# Substitutions in a minibinder against a putative pre-16S rRNA nuclease

Target, a putative pre-16S rRNA nuclease from a candidate division WWE3 bacterium: MPDKSRKDETLLGIDYGEANIGVALGRNGIATPVQIVSGKNSATAINELARISIENKVDKFILGLPLDHYGKETKQSLAVRAFAKLLKIRTKKPVEFQDENGTSIEALEQSIEMGIPMKKRNMKDHLSAALILRHYYSEKKVSS

Starting binder, 72 residues: DDDEDDDEREDLREALAILFYMRLRYNEENGMSREAALRPVVEELEMFMRLHDRIRDVARELKEEFEEMMDQ

Modelled complex:
Amino acid sequence: MPDKSRKDETLLGIDYGEANIGVALGRNGIATPVQIVSGKNSATAINELARISIENKVDKFILGLPLDHYGKETKQSLAVRAFAKLLKIRTKKPVEFQDENGTSIEALEQSIEMGIPMKKRNMKDHLSAALILRHYYSEKKVSS
Amino acid sequence: DDDEDDDEREDLREALAILFYMRLRYNEENGMSREAALRPVVEELEMFMRLHDRIRDVARELKEEFEEMMDQ
């Protein structure tokens, strides 16, 4: 039976952080880094994300959920969940989480697969938000 | 069975508390005195009061709690 979600759903990938929030756009299964938003004031950040979502006709937010290596909540994952609730109220758009299972560890694994030394990685930019979306798309193609 | 507004309000209060107690801790770890650390938290909660009508009352209540902490 075909999936009735056949139209092009526009996603906004969010890599939440206290200092910086990475933003990426997902369309047609393609993830594109867009920008970095300041995380130092959550109300301002939420208003900026609301503006970006309207400008890009975003249907849904995908937030990276940085659980620890064992899949347990961290201080950061609890902050992400709290941020998501406020974002959902402000924007009236659905929010889903993408489990990151220790994002630094996964970034290391991808560096090893590509033969890139760990110290050449920049983990503070909007590329992390694009990785969140790529993982989201990958999981939707296969039943996890 | 449609009286879920109290649960949503409690969930929202918890969300704001998580974010703002983390902000307070962050400020204190950066060397601010208790009063100096609380002031930006109160100011940020004032912004949340203007963010959305559903957030306003909960943000006000939490702001008052942090203001009481400043008076001690």

The binder's first helix lies along a helical stretch of the target from K75 to I89. Its second helix meets target N41 to I46, and its third reaches target L86 and I89. All structures and binding effects here are computed, not measured, and may be mistaken.

## D to T at position 11

Threonine replaces D11, a first-helix residue that grazes target K85. Against the starting design, this is predicted to give a poorer binder. T11 packs against K85, but that may not repay the loss of a negative charge near the lysine. The start remains the current lead.

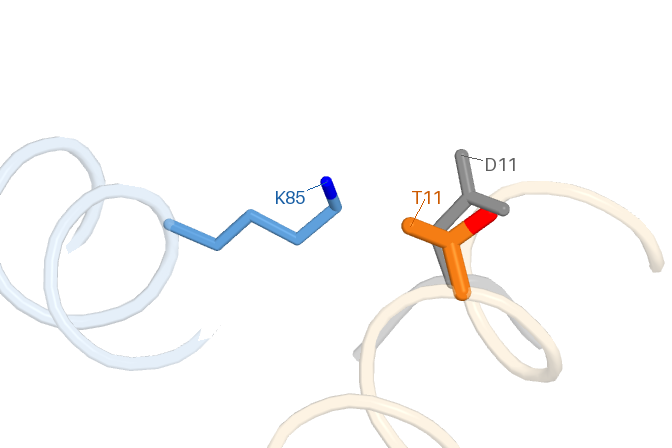
D to T at position 11 beside target K85, with the old side chain gray, the new one orange and the target blue. Each close-up shows one of several predicted models, with close polar atoms joined by dashes; the text counts only contacts that most of the models share.

## E to T at position 44

Threonine replaces second-helix E44, which rests on target N41 and hydrogen-bonds to the S42 backbone. The variant is predicted to perform better and becomes the current lead. T44 hydrogen-bonds to N41, while binder R23 and Y26 gain contact with target E18. The shorter side chain may let the binder settle against these loops.

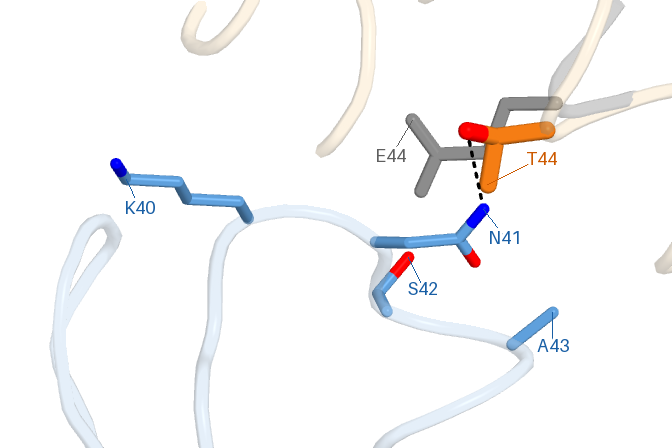
E to T at position 44, with target K40 to A43.

## A to M at position 15

Methionine replaces first-helix A15, which sits against target A82 and K85. This likely strongly disfavors complex formation and is dropped. No reliable bound arrangement emerges, suggesting that the helices meet too closely here for a long side chain.

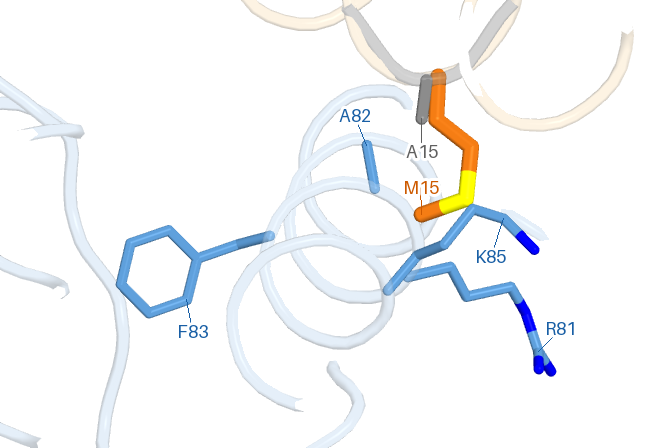
A to M at position 15, overlaid on the earlier pose, with target A82 and K85.

## L to Y at position 51

Tyrosine replaces second-helix L51, which touches target R90. The predicted result is a far poorer binder, so leucine stays. Y51 finds no lasting contact, and binder H52 shifts from target I89 to R90. The ring apparently cannot settle in these surroundings.

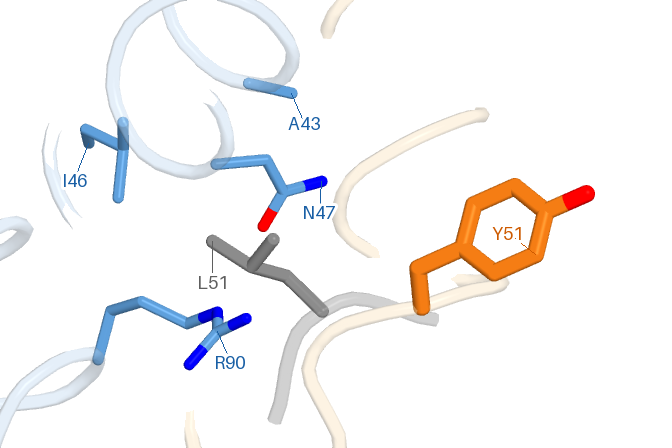
L to Y at position 51, with target A43, I46, N47 and R90.

## I to T at position 18, M to H at 22, I to M at 55

Before these substitutions, binder I18 touches target L78, M22 touches K75 and A79, and third-helix I55 touches L86 and I89. The design is predicted to outperform the current lead, and all three are carried forward.

T18 meets target A82, H22 hydrogen-bonds to target E18 and Q76, and M55 adds target R90. Binder H52 gains a bond to the target A43 backbone, while binder T44 loses its bond to N41. Histidine plausibly suits the polar rim better than methionine, though no substitution is isolated.

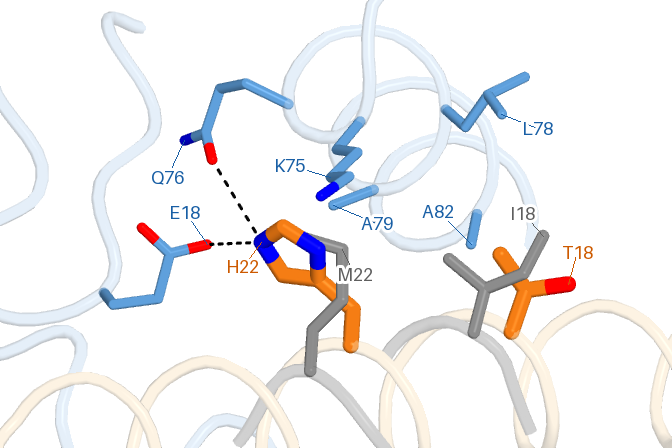
M to H at position 22 and I to T at 18, with target E18, Q76, L78 and A82.

## D to E at position 11, L to I at 19, E to K at 29

All three lie in the first helix, where L19 contacts target F83, and D11 and E29 skim K85 and K75 respectively. Together they likely disfavor binding strongly and are discarded. With no dependable model of the complex, the cause is unclear, although branching at 19 or repulsion from target K75 could contribute.

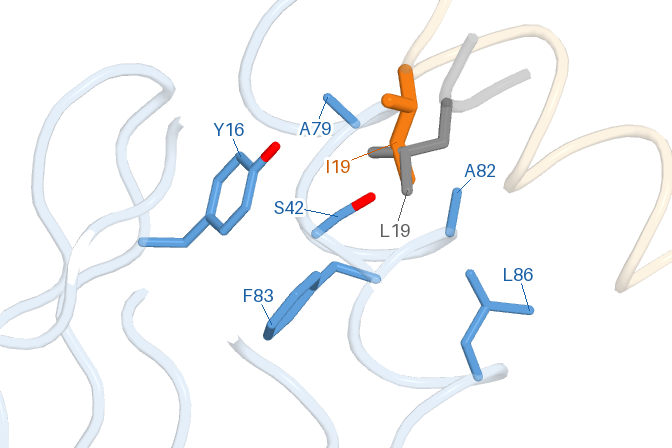
L to I at position 19, overlaid on the earlier pose, with target A79, A82, F83 and L86.

## E to W at position 8, R to Q at 25, Y to M at 26, M to K at 55

Of the binder residues replaced, E8 grazes target I89, R25 lies against K75, Y26 against E18, and M55 against L86, I89 and R90. The set is predicted to leave a much poorer binder and is not kept. No convincing pose forms. Lysine may be unwelcome beside that hydrophobic patch and its arginine, but any of the four could be responsible.

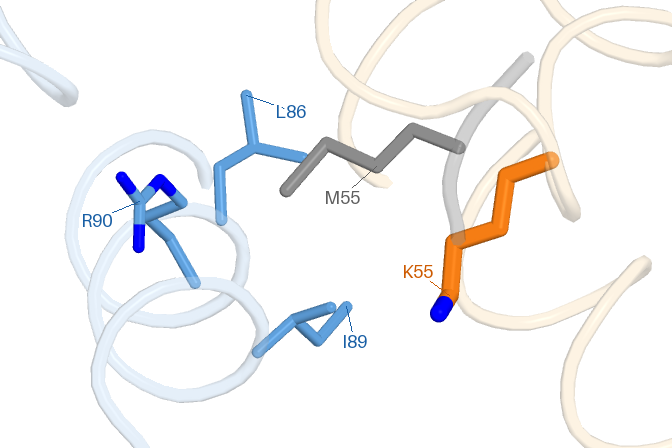
M to K at position 55, with target L86, I89 and R90.

## A to K at position 15, L to R at 16, R to L at 23

The outgoing A15 and L16 both touch target L86, and R23 hydrogen-bonds to the backbone of target E18 and G39. The variant is expected to perform far worse than the current lead, which stands. It cannot be placed reliably, perhaps because long charged side chains enter a tight nonpolar contact and leucine cannot replace arginine's bonds.

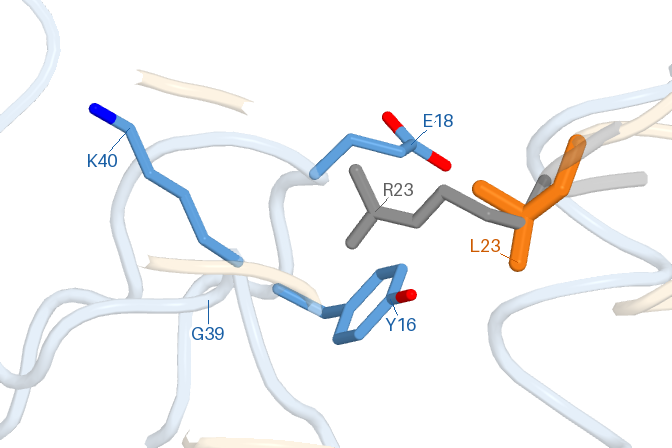
R to L at position 23, overlaid on the earlier pose, with target E18, G39 and K40.

## D to S at position 1, F to G at 20, L to Y at 51, H to D at 52

Beforehand, binder D1 forms a salt bridge with target K92, F20 brushes S42, and L51 touches A43, T44 and N47. Binder H52 lies against target A43, I46, N47 and R90, bonding to R90 and the A43 backbone. The combination likely favors complex formation and becomes the current lead.

Y51 takes over the histidine's packing and backbone bond, while S1, G20 and D52 make no stable contact. Binder L19 gains target A79 and A82, and M55 leaves L86 and I89. Since tyrosine alone fared badly earlier, removing H52 may make room for it, though other positions also differ.

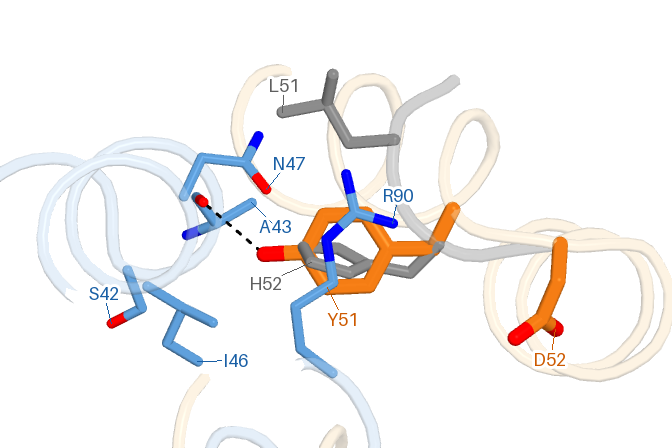
L to Y at position 51 and H to D at 52, with the old binder overlaid on the new pose beside target A43, I46, N47 and R90.

## L to F at position 19, R to Q at 23, M to E at 47, Y to M at 51

In the current lead, L19 sits among target A79, A82, F83 and L86, R23 bonds to the target's loop backbone, and M47 and Y51 share target A43. Replacing them is predicted to give a far poorer binder, so they stay. F19 reaches target Y16 and S42, but Q23 and E47 hardly make contact. Losing the backbone bonds from positions 23 and 51 is a plausible cost.

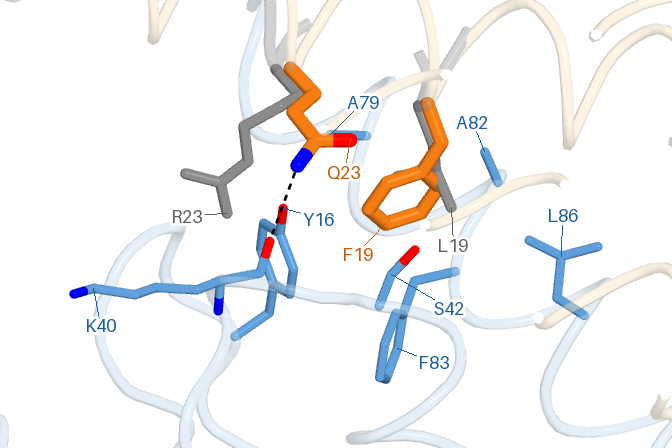
L to F at position 19 and R to Q at 23, with target Y16, K40, S42 and F83.

## A to Y at position 15, H to A at 22, F to N at 48, Y to R at 51

Among the residues changed, A15 faces target A82, H22 bonds to E18, F48 covers S42, A43, I46 and L86, and Y51 bonds to A43. The variant performs far worse in the prediction and is set aside. No trustworthy pose results. Crowding at 15 could suffice, and two aromatic contacts are also removed from the second helix.

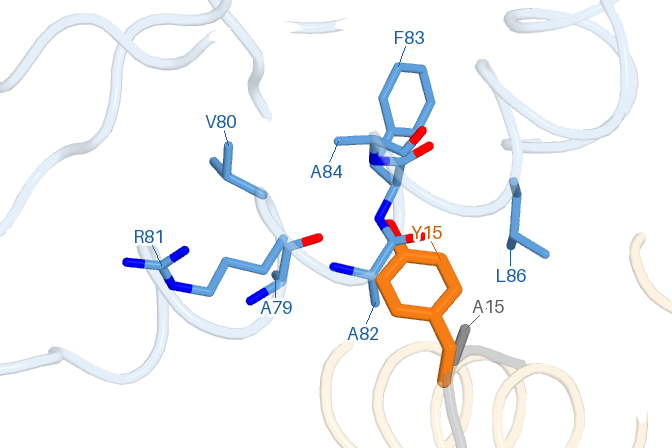
A to Y at position 15, overlaid on the earlier pose, with target A82, F83 and L86.

## D to A at position 11, L to M at 19, F to Y at 48

This design alters D11, now against target K85, and L19 and F48, which share target L86. It likely leaves complex formation about unchanged, and the current lead stays. A11 loses K85, M19 trades target L86 for Y16, and Y48 keeps its packing while bonding to target S42. Gains and losses may cancel.

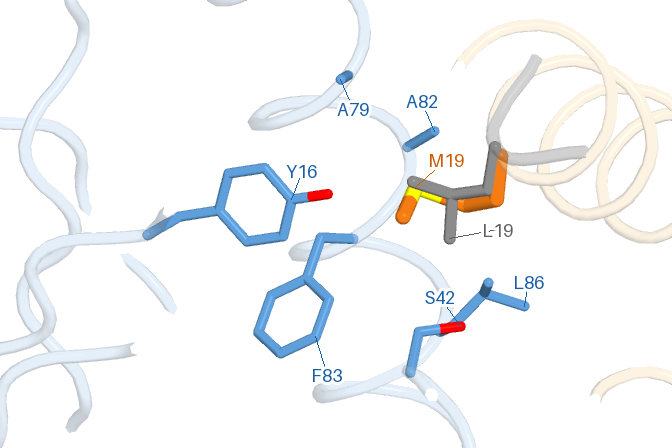
L to M at position 19, with target Y16, A79, F83 and L86.

## A to I at position 15, T to K at 18, F to V at 48

The original A15 and T18 both touch target A82, while F48 spans target I46 and L86. These substitutions are predicted to make a much poorer binder and are dropped. The bound arrangement is uncertain, but extra bulk at 15 and a cavity at 48 are both reasonable suspects.

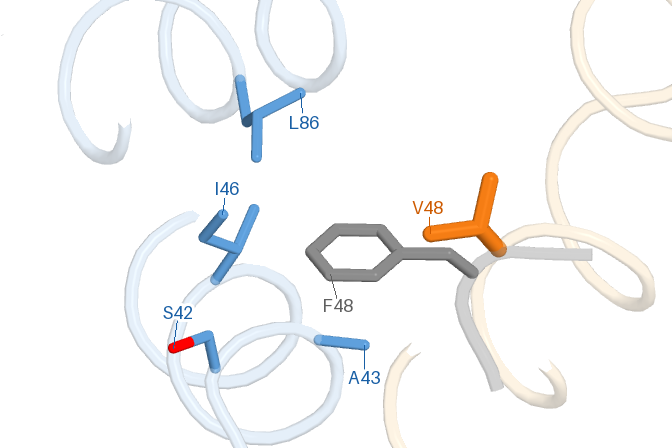
F to V at position 48, overlaid on the earlier pose, with target S42, A43, I46 and L86.

## E to T at position 43, T to S at 44, M to Y at 47, Y to F at 51

Along the binder's second helix, E43 grazes target N41, T44 touches N41 and S42, M47 touches A43, and Y51 bonds to the A43 backbone. The variant is predicted to perform on par with the current lead and is not adopted. S44 bonds to target N41, Y47 meets target T44, and F51 keeps tyrosine's packing without its bond. The ring may therefore matter more than the hydroxyl, unless the other changes compensate.

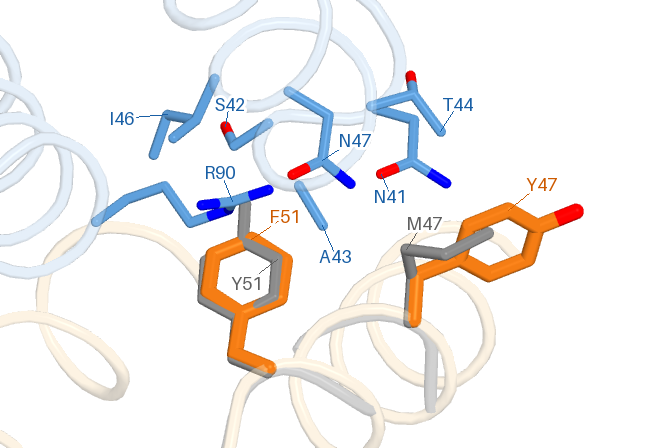
Y to F at position 51 and M to Y at 47, with target A43, T44, I46, N47 and R90.

## L to Q at position 19

Glutamine replaces L19, which nestles among target A79, A82, F83 and L86. This likely has little effect on complex formation, and leucine is retained. Q19 still touches A82 and F83 and hydrogen-bonds to target Y16, S42 and the A79 backbone. These partners probably offset the cost of burying an amide.

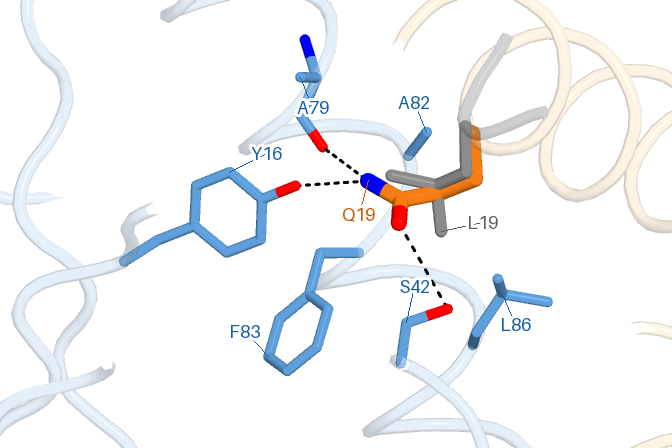
L to Q at position 19, with target Y16, S42, A79 and F83.

## D to Y at position 11, L to F at 19, R to E at 25, Y to T at 51

Before the change, binder D11 touches target K85, L19 sits by F83, R25 abuts the like-charged K75, and Y51 spans A43 and R90. The design is predicted to be a far poorer binder, and the current lead holds. Binder E25 and E29 form salt bridges with K75, but T51 scarcely reaches R90, and A15 and H22 lose packing on target A82 and E18 respectively. Better charge pairing apparently cannot offset the lost ring at 51 or possible crowding by F19.

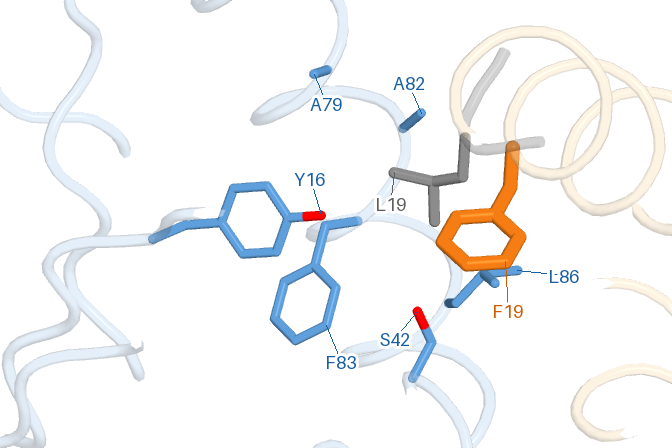
L to F at position 19, with target S42, A82, F83 and L86.

## The resulting design

The best design is predicted to bind far better than the start. It carries S1, T18, G20, H22, T44, Y51, D52 and M55.

Final sequence: SDDEDDDEREDLREALATLGYHRLRYNEENGMSREAALRPVVETLEMFMRYDDRMRDVARELKEEFEEMMDQ

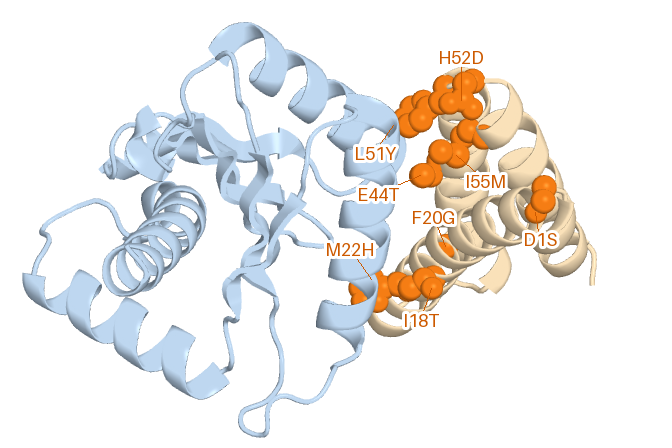
The final complex, with the target pale blue, the binder pale orange and side chains that differ from the start as orange spheres.

## What this target wants

The predictions favor a close-fitting core of binder A15, L16, L19 and F48 around target A82, F83 and L86. Position 15 should stay small, since every larger residue tried comes with a sharp predicted loss. Position 19 accepts glutamine and, in combination, methionine, whereas isoleucine and phenylalanine appear only in poor designs with several changes. Aromatic rings are favored at 48 and 51, although the ring at 51 succeeds only in designs where H52 has also been replaced.

At the polar rim, the predictions favor threonine over glutamate at 44 and aspartate over threonine at 11. They also support keeping H22 and R23 as hydrogen-bond partners for the target's loops, on evidence from combined substitutions. They argue against long charged residues in the core, and against trading aromatic packing for salt bridges at the edge.